How can a protein grip a surface where a β-strand and its polar backbone lie beside helices bearing charged side chains? Nonpolar groups need cover, yet any polar group that gives up water needs a new partner. A nanobody faces this problem on our target, a bacterial YafQ family addiction module toxin.

Target: MAKYTILYHRKFVKDYEKLSNNDRLLVDEVIEKLANGEILDQKYKDHKLKGNLKDFRECHVKPDLLLMYEIQENILHLNLMRVGSHSDLFKK

Starting nanobody: QVQLVESGGGLVQPGGSLRLSCAASGIRIRFATMGWYRQAPGKQRELVARSSTFSFTDYADSVKGRFTISRDNDKSTVYLQMNSLKPEDTAVYYCNIIYIDPDTDEPEDSWGQGTQVTVSS

Backbone model:
Amino acid sequence: MAKYTILYHRKFVKDYEKLSNNDRLLVDEVIEKLANGEILDQKYKDHKLKGNLKDFRECHVKPDLLLMYEIQENILHLNLMRVGSHSDLFKK
Amino acid sequence: QVQLVESGGGLVQPGGSLRLSCAASGIRIRFATMGWYRQAPGKQRELVARSSTFSFTDYADSVKGRFTISRDNDKSTVYLQMNSLKPEDTAVYYCNIIYIDPDTDEPEDSWGQGTQVTVSS
């Protein structure tokens, strides 16, 4: 069994639906790794975010395709928050 | 107002096959985690199979290689193909969905009423 239950937040769904089919496949592969509790390879540049986003992590599915997520270890949830370019995720 | 309706249960001989269906209403299942659980008399409900994405599924050890979960997002339906059935697979099978409510942005879950599977000689 996978370690975490995956939850798809509303903004993630909208972001994901804008992606190409190829990008969706890459994102799905990373999600599977995270749901299994795998430690991501250094190439994904996985790290905690800061400030008002300090509860979230981001990783690089590929250059300029970022996945923002949260792991709630106490209830074993993997929350998928956003996916897209730097400007999509961090612009005001 | 997500509702789940299971079907496809019945009586089958050992070694036989059944295909369970779970139709969901009120939600697009593409962005929901769906699973099949079962509960035999006198036992706790247990997870049998879970589907989180098109390419990601997982199974309890007792059913690996015999059961296959799949989904048809256009029909909002998840399936459990059960092959090589054994008497110990006898149980009520429940469909479950876990999702984020788009109006409240809170996690929710829902259960079907269950469908009986009986494997007897």
């Amino acid at each position: 069994m996978a370690k975490y239950t995956i939850l798809y937040h509303r903004k993630f769904v909208k972001d994901y639906e804008k992606l190409s089919n190829n990008d969706r496949l890459l994102v799905d592969e990373v999600i599977e790794k995270l749901a299994n509790g795998e430690i991501l390879d250094q190439k994904y540049k996985d790290h905690k975010l800061k400030g008002n986003l300090k509860d979230f992590r981001e990783c690089h599915v590929k250059p300029d395709l970022l996945l923002m997520y949260e792991i709630q270890e106490n209830i074993l949830h993997l929350n998928l928050m956003r996916v897209g370019s730097h400007s999509d995720l961090f612009k005001k | 107002q997500v509702q789940l309706v299971e079907s496809g249960g019945g009586l089958v001989q050992p070694g036989g096959s059944l295909r369970l269906s779970c139709a969901a209403s009120g939600i697009r299942i593409r962005f929901a985690t769906m699973g099949w659980y079962r509960q035999a008399p006198g036992k706790q409900r247990e997870l049998v199979a879970r589907s989180s994405t098109f390419s990601f599924t997982d199974y309890a050890d007792s059913v690996k290689g015999r059961f296959t979960i799949s989904r048809d997002n256009d029909k909002s339906t998840v399936y459990l193909q059960m092959n090589s059935l054994k008497p110990e697979d006898t149980a009520v099978y429940y469909c479950n969905i876990i999702y984020i409510d788009p109006d409240t942005d809170e996690p929710e879950d829902s259960w079907g009423q269950g469908t009986q599977v009986t494997v007897s000689s």

All structures and binding effects here are computed, not measured. Residues are numbered sequentially along each chain, without an antibody numbering scheme. Every substitution is in the nanobody, and each mutant is built on and compared with the best design so far, the template.

Ser52 in CDR2 rests against target Ile6, and its backbone hydrogen-bonds to target Tyr8. Is the interaction likely to be reinforced by Ser52→Leu?

Prediction: Yes, likely reinforced, and this becomes the template. Leucine touches target Ala2 as well as Ile6, probably covering nonpolar surface better than serine can.

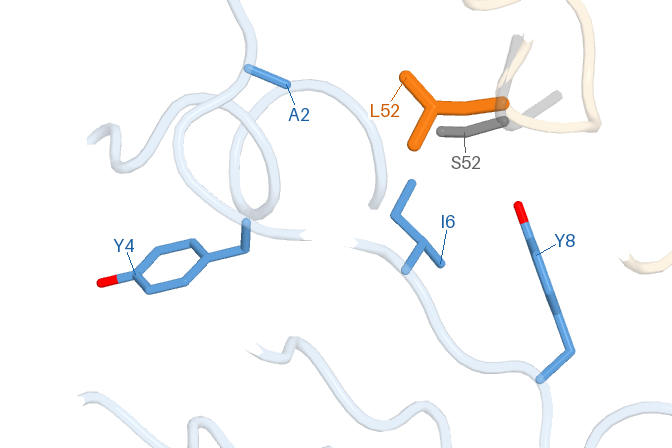
Ser52→Leu near target Ala2, Ile6 and Tyr8, with the old side chain gray, the new one orange and target residues blue. These views use one predicted model apiece and draw its polar contacts as dashes; the text follows the consensus of the predictions, so the two can differ.

Phe31 in CDR1 lies against target Tyr8, Val13, Tyr16 and Glu17, while Ile98 in CDR3 touches target Thr5. Are Phe31→Tyr and Ile98→Val together a help, a hindrance or neither?

Prediction: A help, and both are kept. Tyrosine preserves the ring's contacts and adds a hydrogen bond to Glu17, while valine touches target Thr5 and Leu7. Either could account for the gain.

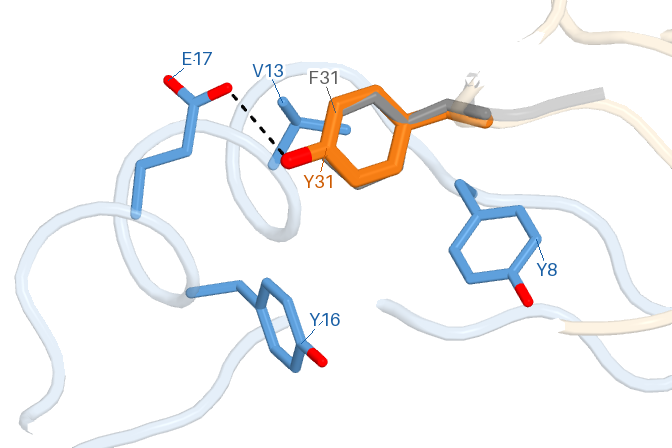
Phe31→Tyr among target Tyr8, Val13, Tyr16 and Glu17.

Ser55 in CDR2 has no lasting contact with the target. Does Ser55→Arg loosen the nanobody's hold?

Prediction: No, the hold is about the same, so the template stands. Arginine reaches target Leu25 and nanobody Asp105 bonds to the backbone of target Arg10, but nanobody Arg28 loses its salt bridge to target Glu17. These changes may cancel.

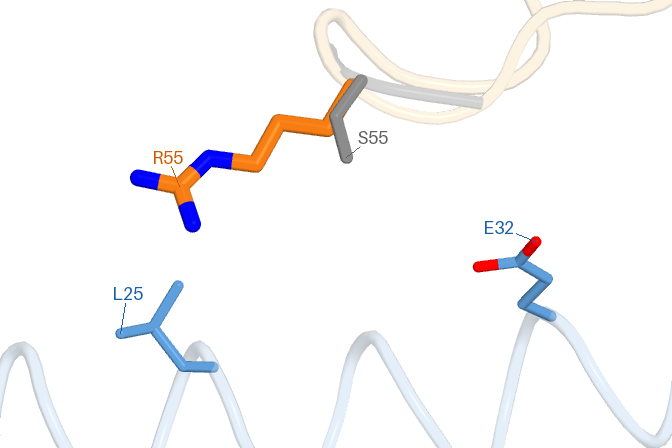
Ser55→Arg with target Leu25 and Glu32.

Leu52 contacts target Ala2, Ile6 and Tyr8, Ser55 is free, and Phe56 lies against target Ala2 and Glu32. Should the combination of Leu52→Phe, Ser55→Gly and Phe56→Gln be avoided?

Prediction: Yes, binding drops sharply. Phe52 still touches Ala2 and Ile6, and Gln56 touches Glu32, but backbone hydrogen bonds from nanobody positions 52 and 102 to target Tyr8 and Arg10 disappear. The loop may have shifted, though no single substitution can be blamed.

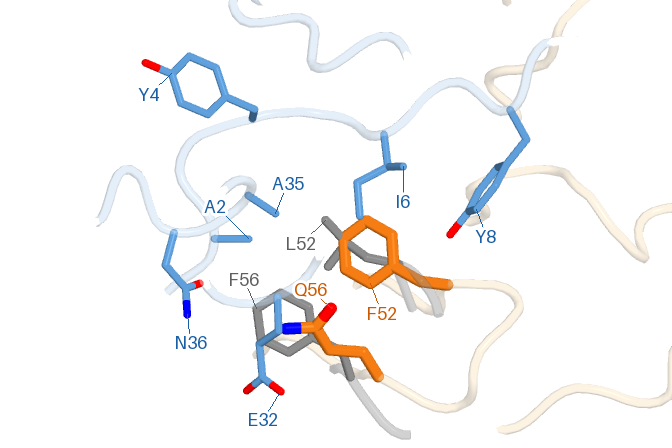
Leu52→Phe and Phe56→Gln near target Ala2, Ile6, Tyr8 and Glu32.

Ala32 in CDR1 grazes target Tyr8, and Thr53 in CDR2 grazes target Ile6 and Tyr8. Are Ala32→Thr and Thr53→Pro likely to reinforce the interaction?

Prediction: No, it is likely badly undermined, and no reliable bound arrangement emerges. A branched threonine or a backbone-constraining proline might distort these loops, but there are no contacts to judge by.

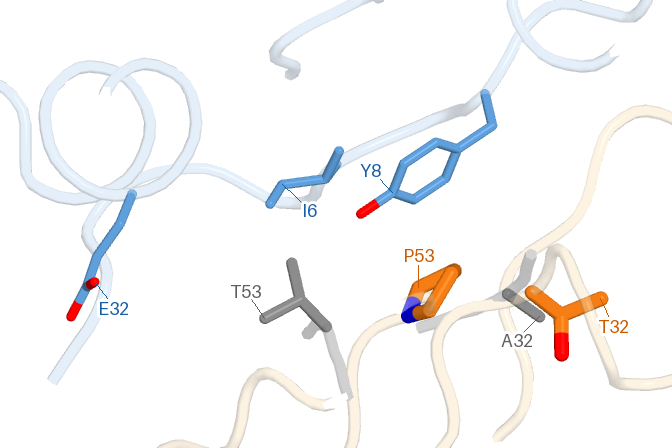
Ala32→Thr and Thr53→Pro with target Ile6, Tyr8 and Glu32.

What is your verdict on Thr53→Lys alone, at that same lightly touching position: help, hindrance or neither?

Prediction: A hindrance. Lysine does reach target Tyr8 and Tyr16, but it may pay for shielding its charge from water without finding an acidic partner.

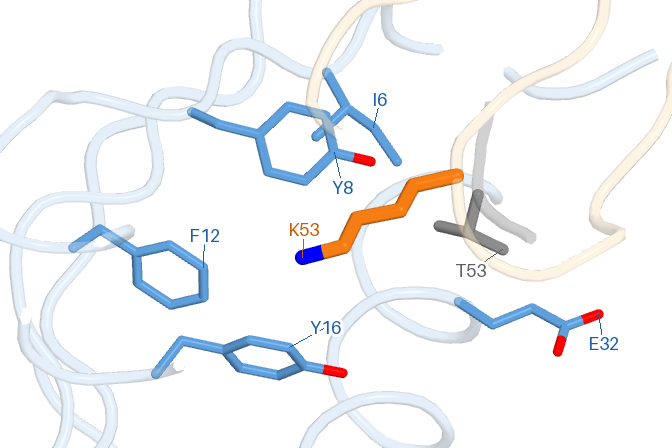
Thr53→Lys near target Ile6, Tyr8 and Tyr16.

Phe56 still sits against target Ala2 and Glu32. Does Phe56→Leu weaken the hold?

Prediction: No, the hold becomes firmer, giving a new template. Leucine retains only the Glu32 contact, while nanobody Asp105 now meets target His9 and the backbone of Arg10. The smaller side chain perhaps lets the whole nanobody settle differently.

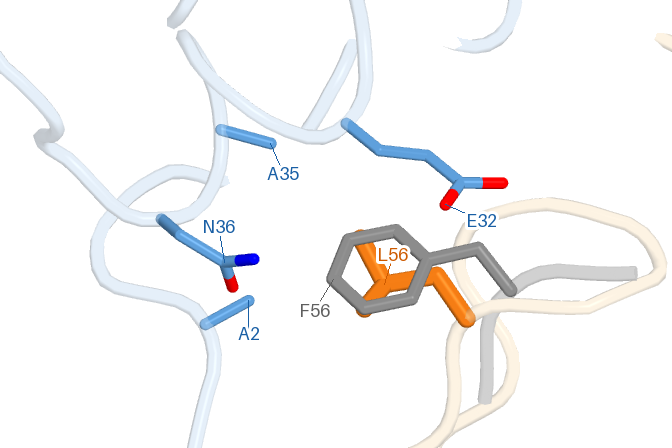
Phe56→Leu near target Ala2, Glu32 and Ala35.

In this template, Ser55 hydrogen-bonds to target Glu32. Should Ser55→Tyr be avoided?

Prediction: Not necessarily; it is about neutral, and serine stays. Tyrosine finds no stable contact, suggesting that the serine's bond is worth little.

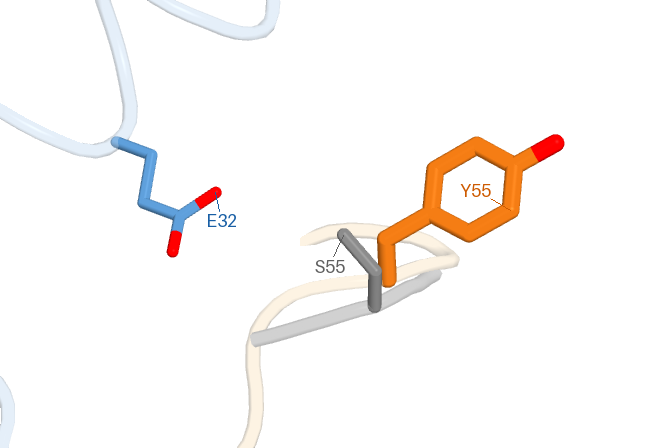
Ser55→Tyr with target Glu32.

In CDR3, Val98 touches target Thr5, while Asp105 packs and hydrogen-bonds with target His9 and Arg10. Would Val98→Lys with Asp105→Tyr reinforce the interaction?

Prediction: No, it is likely severely undermined. Lysine still meets Thr5, but tyrosine only brushes Arg10, and nanobody Ile100 leaves target Tyr8. Lost hydrogen bonds or a charge crowded against the strand could each contribute.

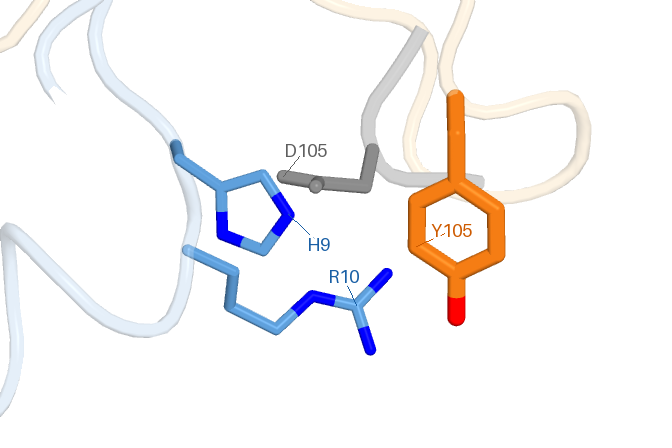
Asp105→Tyr beside target His9 and Arg10.

Met34 in CDR1 makes no steady contact, and Ser55 bonds to target Glu32. Do Met34→Val and Ser55→Arg help, hinder or do neither?

Prediction: They help, and both carry forward. Valine stays off the target, while arginine forms a salt bridge with Glu32. That pairing is a plausible benefit, but arginine alone was neutral on an earlier template, so Val34 or the changed surroundings may matter.

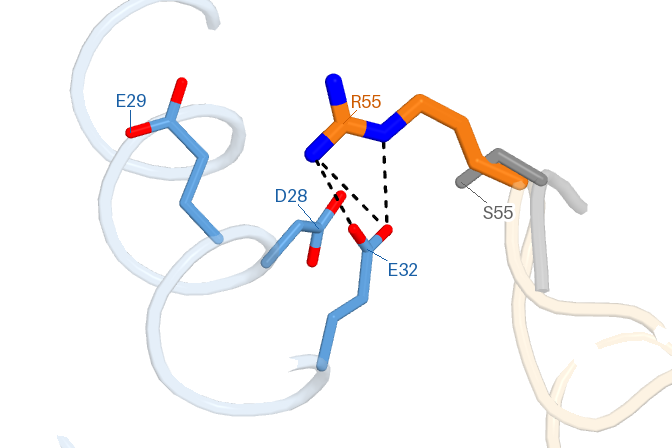
Ser55→Arg near target Asp28, Glu29 and Glu32.

Arg50 in CDR2 hydrogen-bonds to target Thr5 and the backbone of target Ala2. Does Arg50→Tyr reduce the hold?

Prediction: Yes, the hold is reduced. Tyrosine makes no lasting contact, and nanobody Leu47 and Leu52 lose contacts with the target's N-terminal stretch. Arginine's long reach and hydrogen-bond donors probably help secure that segment.

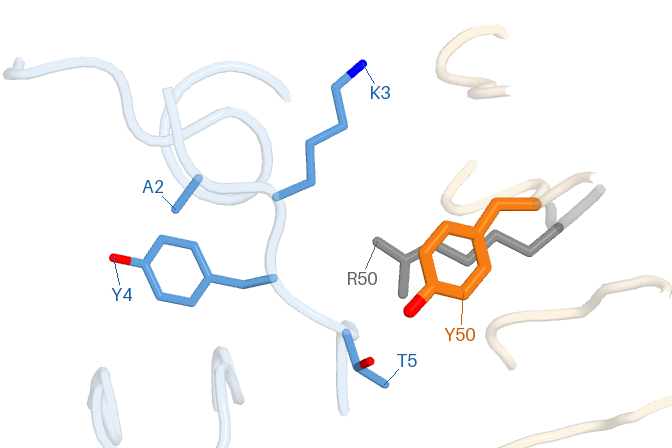
Arg50→Tyr near target Ala2, Lys3, Tyr4 and Thr5.

Neither Phe54 in CDR2 nor Asp109 in CDR3 consistently touches the target. Should Phe54→Glu with Asp109→Asn be avoided?

Prediction: No, the pair boosts binding and joins the template. Neither new residue engages the target, so the contacts do not explain the gain.

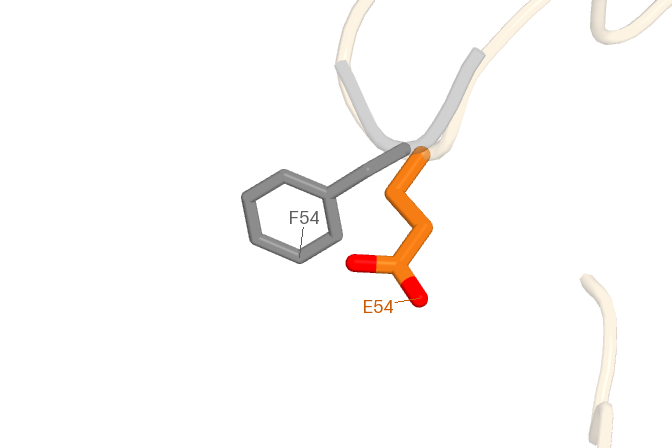
Phe54→Glu, with no target residue close enough to draw.

Tyr31 lies against target Tyr8, Val13, Tyr16 and Glu17, bonding to Glu17. Ala32 skims target Tyr8, and Asp105 holds target His9 and Arg10. Are Tyr31→Arg, Ala32→Gly and Asp105→Ser likely to reinforce the interaction?

Prediction: Yes, likely reinforced, and all three are kept. Ser105 lets go, and Arg31 lies against target Arg10 despite their like charges. However, nanobody Arg31 and Thr33 now form backbone-to-backbone hydrogen bonds with target Tyr8 and Ile6, and nanobody Arg30 makes a salt bridge with Glu17. Glycine may let CDR1 lie along the strand, though its effect is not isolated.

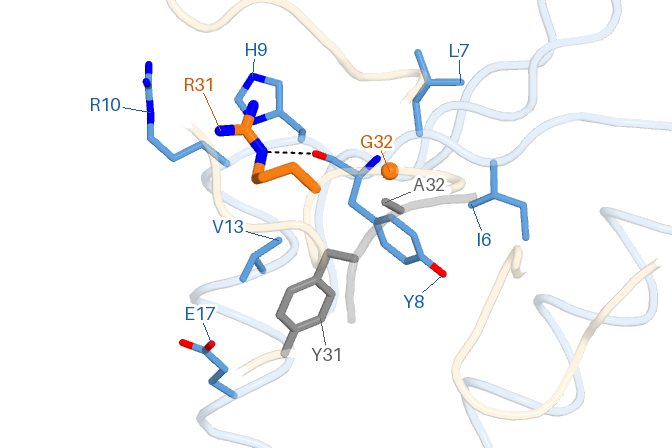
Tyr31→Arg and Ala32→Gly near target Ile6, Tyr8, Arg10 and Glu17.

Arg31 now bonds to the backbone of target Tyr8, while Asp58 in CDR2 touches target Met1 and bonds to the backbone of Ala2. Are Arg31→Tyr and Asp58→Trp a help, a hindrance or neither?

Prediction: A major hindrance. Tyrosine regains its old contacts, but CDR1 loses its backbone pairing and the Arg30 salt bridge, and tryptophan scarcely reaches Ala2. Disruption at either position could be responsible.

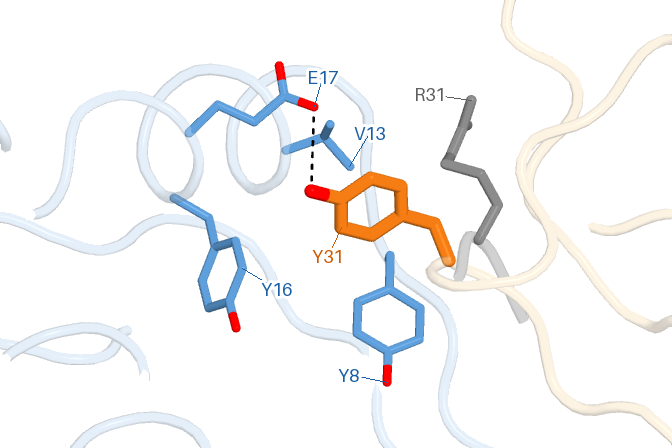
Arg31→Tyr with target Tyr8, Val13, Tyr16 and Glu17, the old binder laid onto the new pose.

Gly32 lightly touches target Ile6, Leu7 and Tyr8, and Tyr99 in CDR3 grazes Leu7. Do Gly32→Ala and Tyr99→Ile weaken the hold?

Prediction: Yes, the hold is greatly reduced. Both new residues make only glancing contact. Arg31 moves against target Tyr8, Val13 and Tyr16, losing its bonds to the Tyr8 backbone, and the Arg30 salt bridge breaks. An added methyl group may obstruct the strand pairing, although Ile99 could also be responsible.

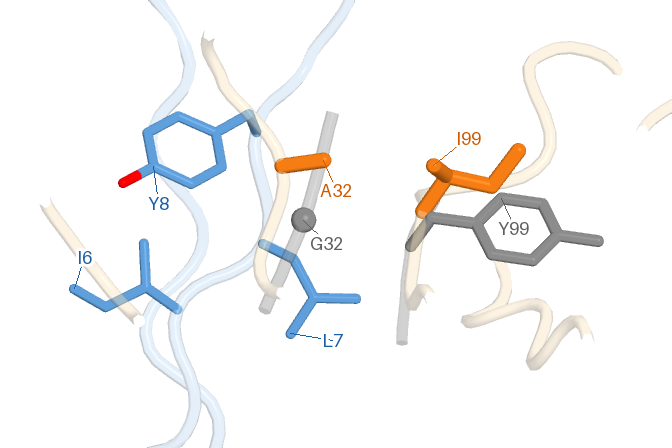
Gly32→Ala and Tyr99→Ile near target Ile6, Leu7 and Tyr8.

Arg50 still bonds to target Ala2 and Thr5. On the present template, should Arg50→Tyr be avoided?

Prediction: Yes, binding drops steeply, and the complex cannot be modelled with confidence. Losses on two templates suggest that tyrosine cannot replace arginine's hydrogen bonds.

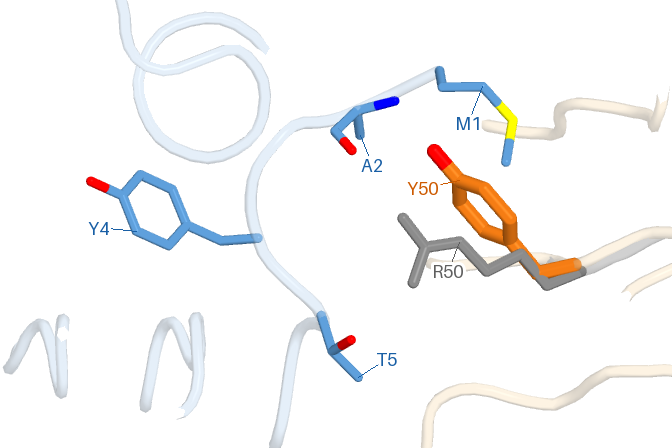
Arg50→Tyr near target Met1, Ala2, Tyr4 and Thr5, the mutant laid onto the earlier design's pose.

The best design is therefore the template that acquired Arg31, Gly32 and Ser105. It also carries Val34, Leu52, Glu54, Arg55, Leu56, Val98 and Asn109. Its interface is modelled with confidence, and it is predicted to bind far better than the starting nanobody.

Final nanobody: QVQLVESGGGLVQPGGSLRLSCAASGIRIRRGTVGWYRQAPGKQRELVARSLTERLTDYADSVKGRFTISRDNDKSTVYLQMNSLKPEDTAVYYCNIVYIDPDTSEPENSWGQGTQVTVSS

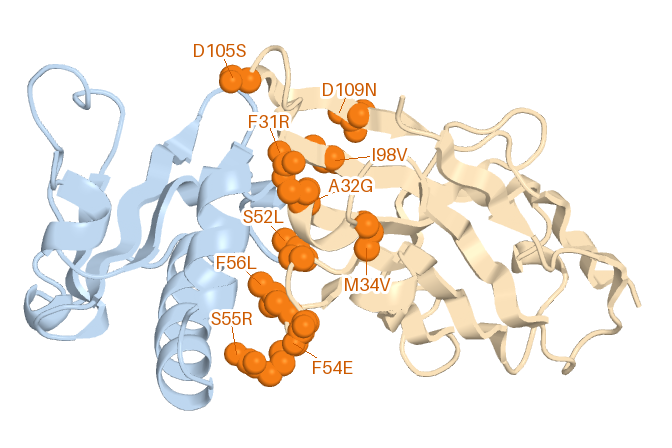
The final complex, with the target pale blue, the nanobody pale orange and side chains that differ from the start as orange spheres.

What does this target want? The predictions favor backbone pairing with its Ile6 and Tyr8, supplied by nanobody Thr33 and Arg31 with glycine between them. They favor aliphatic side chains along that strand: nanobody Leu52 on target Ile6, Val98 on Thr5 and Leu7, and Ile100 on Leu7 and His9. The target's N-terminus suits polar partners, nanobody Arg50 and Asp58, with Leu47 covering target Met1. On the helices, nanobody Arg28 and Arg30 pair with target Glu17, Arg55 ends up paired with target Asp28, and leucine is preferred to phenylalanine at position 56, beside target Glu32.

The predictions disfavor tyrosine at nanobody position 50 and lysine at 53. More tentatively, since these come only in combinations, they disfavor enlarging Gly32, proline at 53, large rings at 52, 58 or 105, and lysine at 98.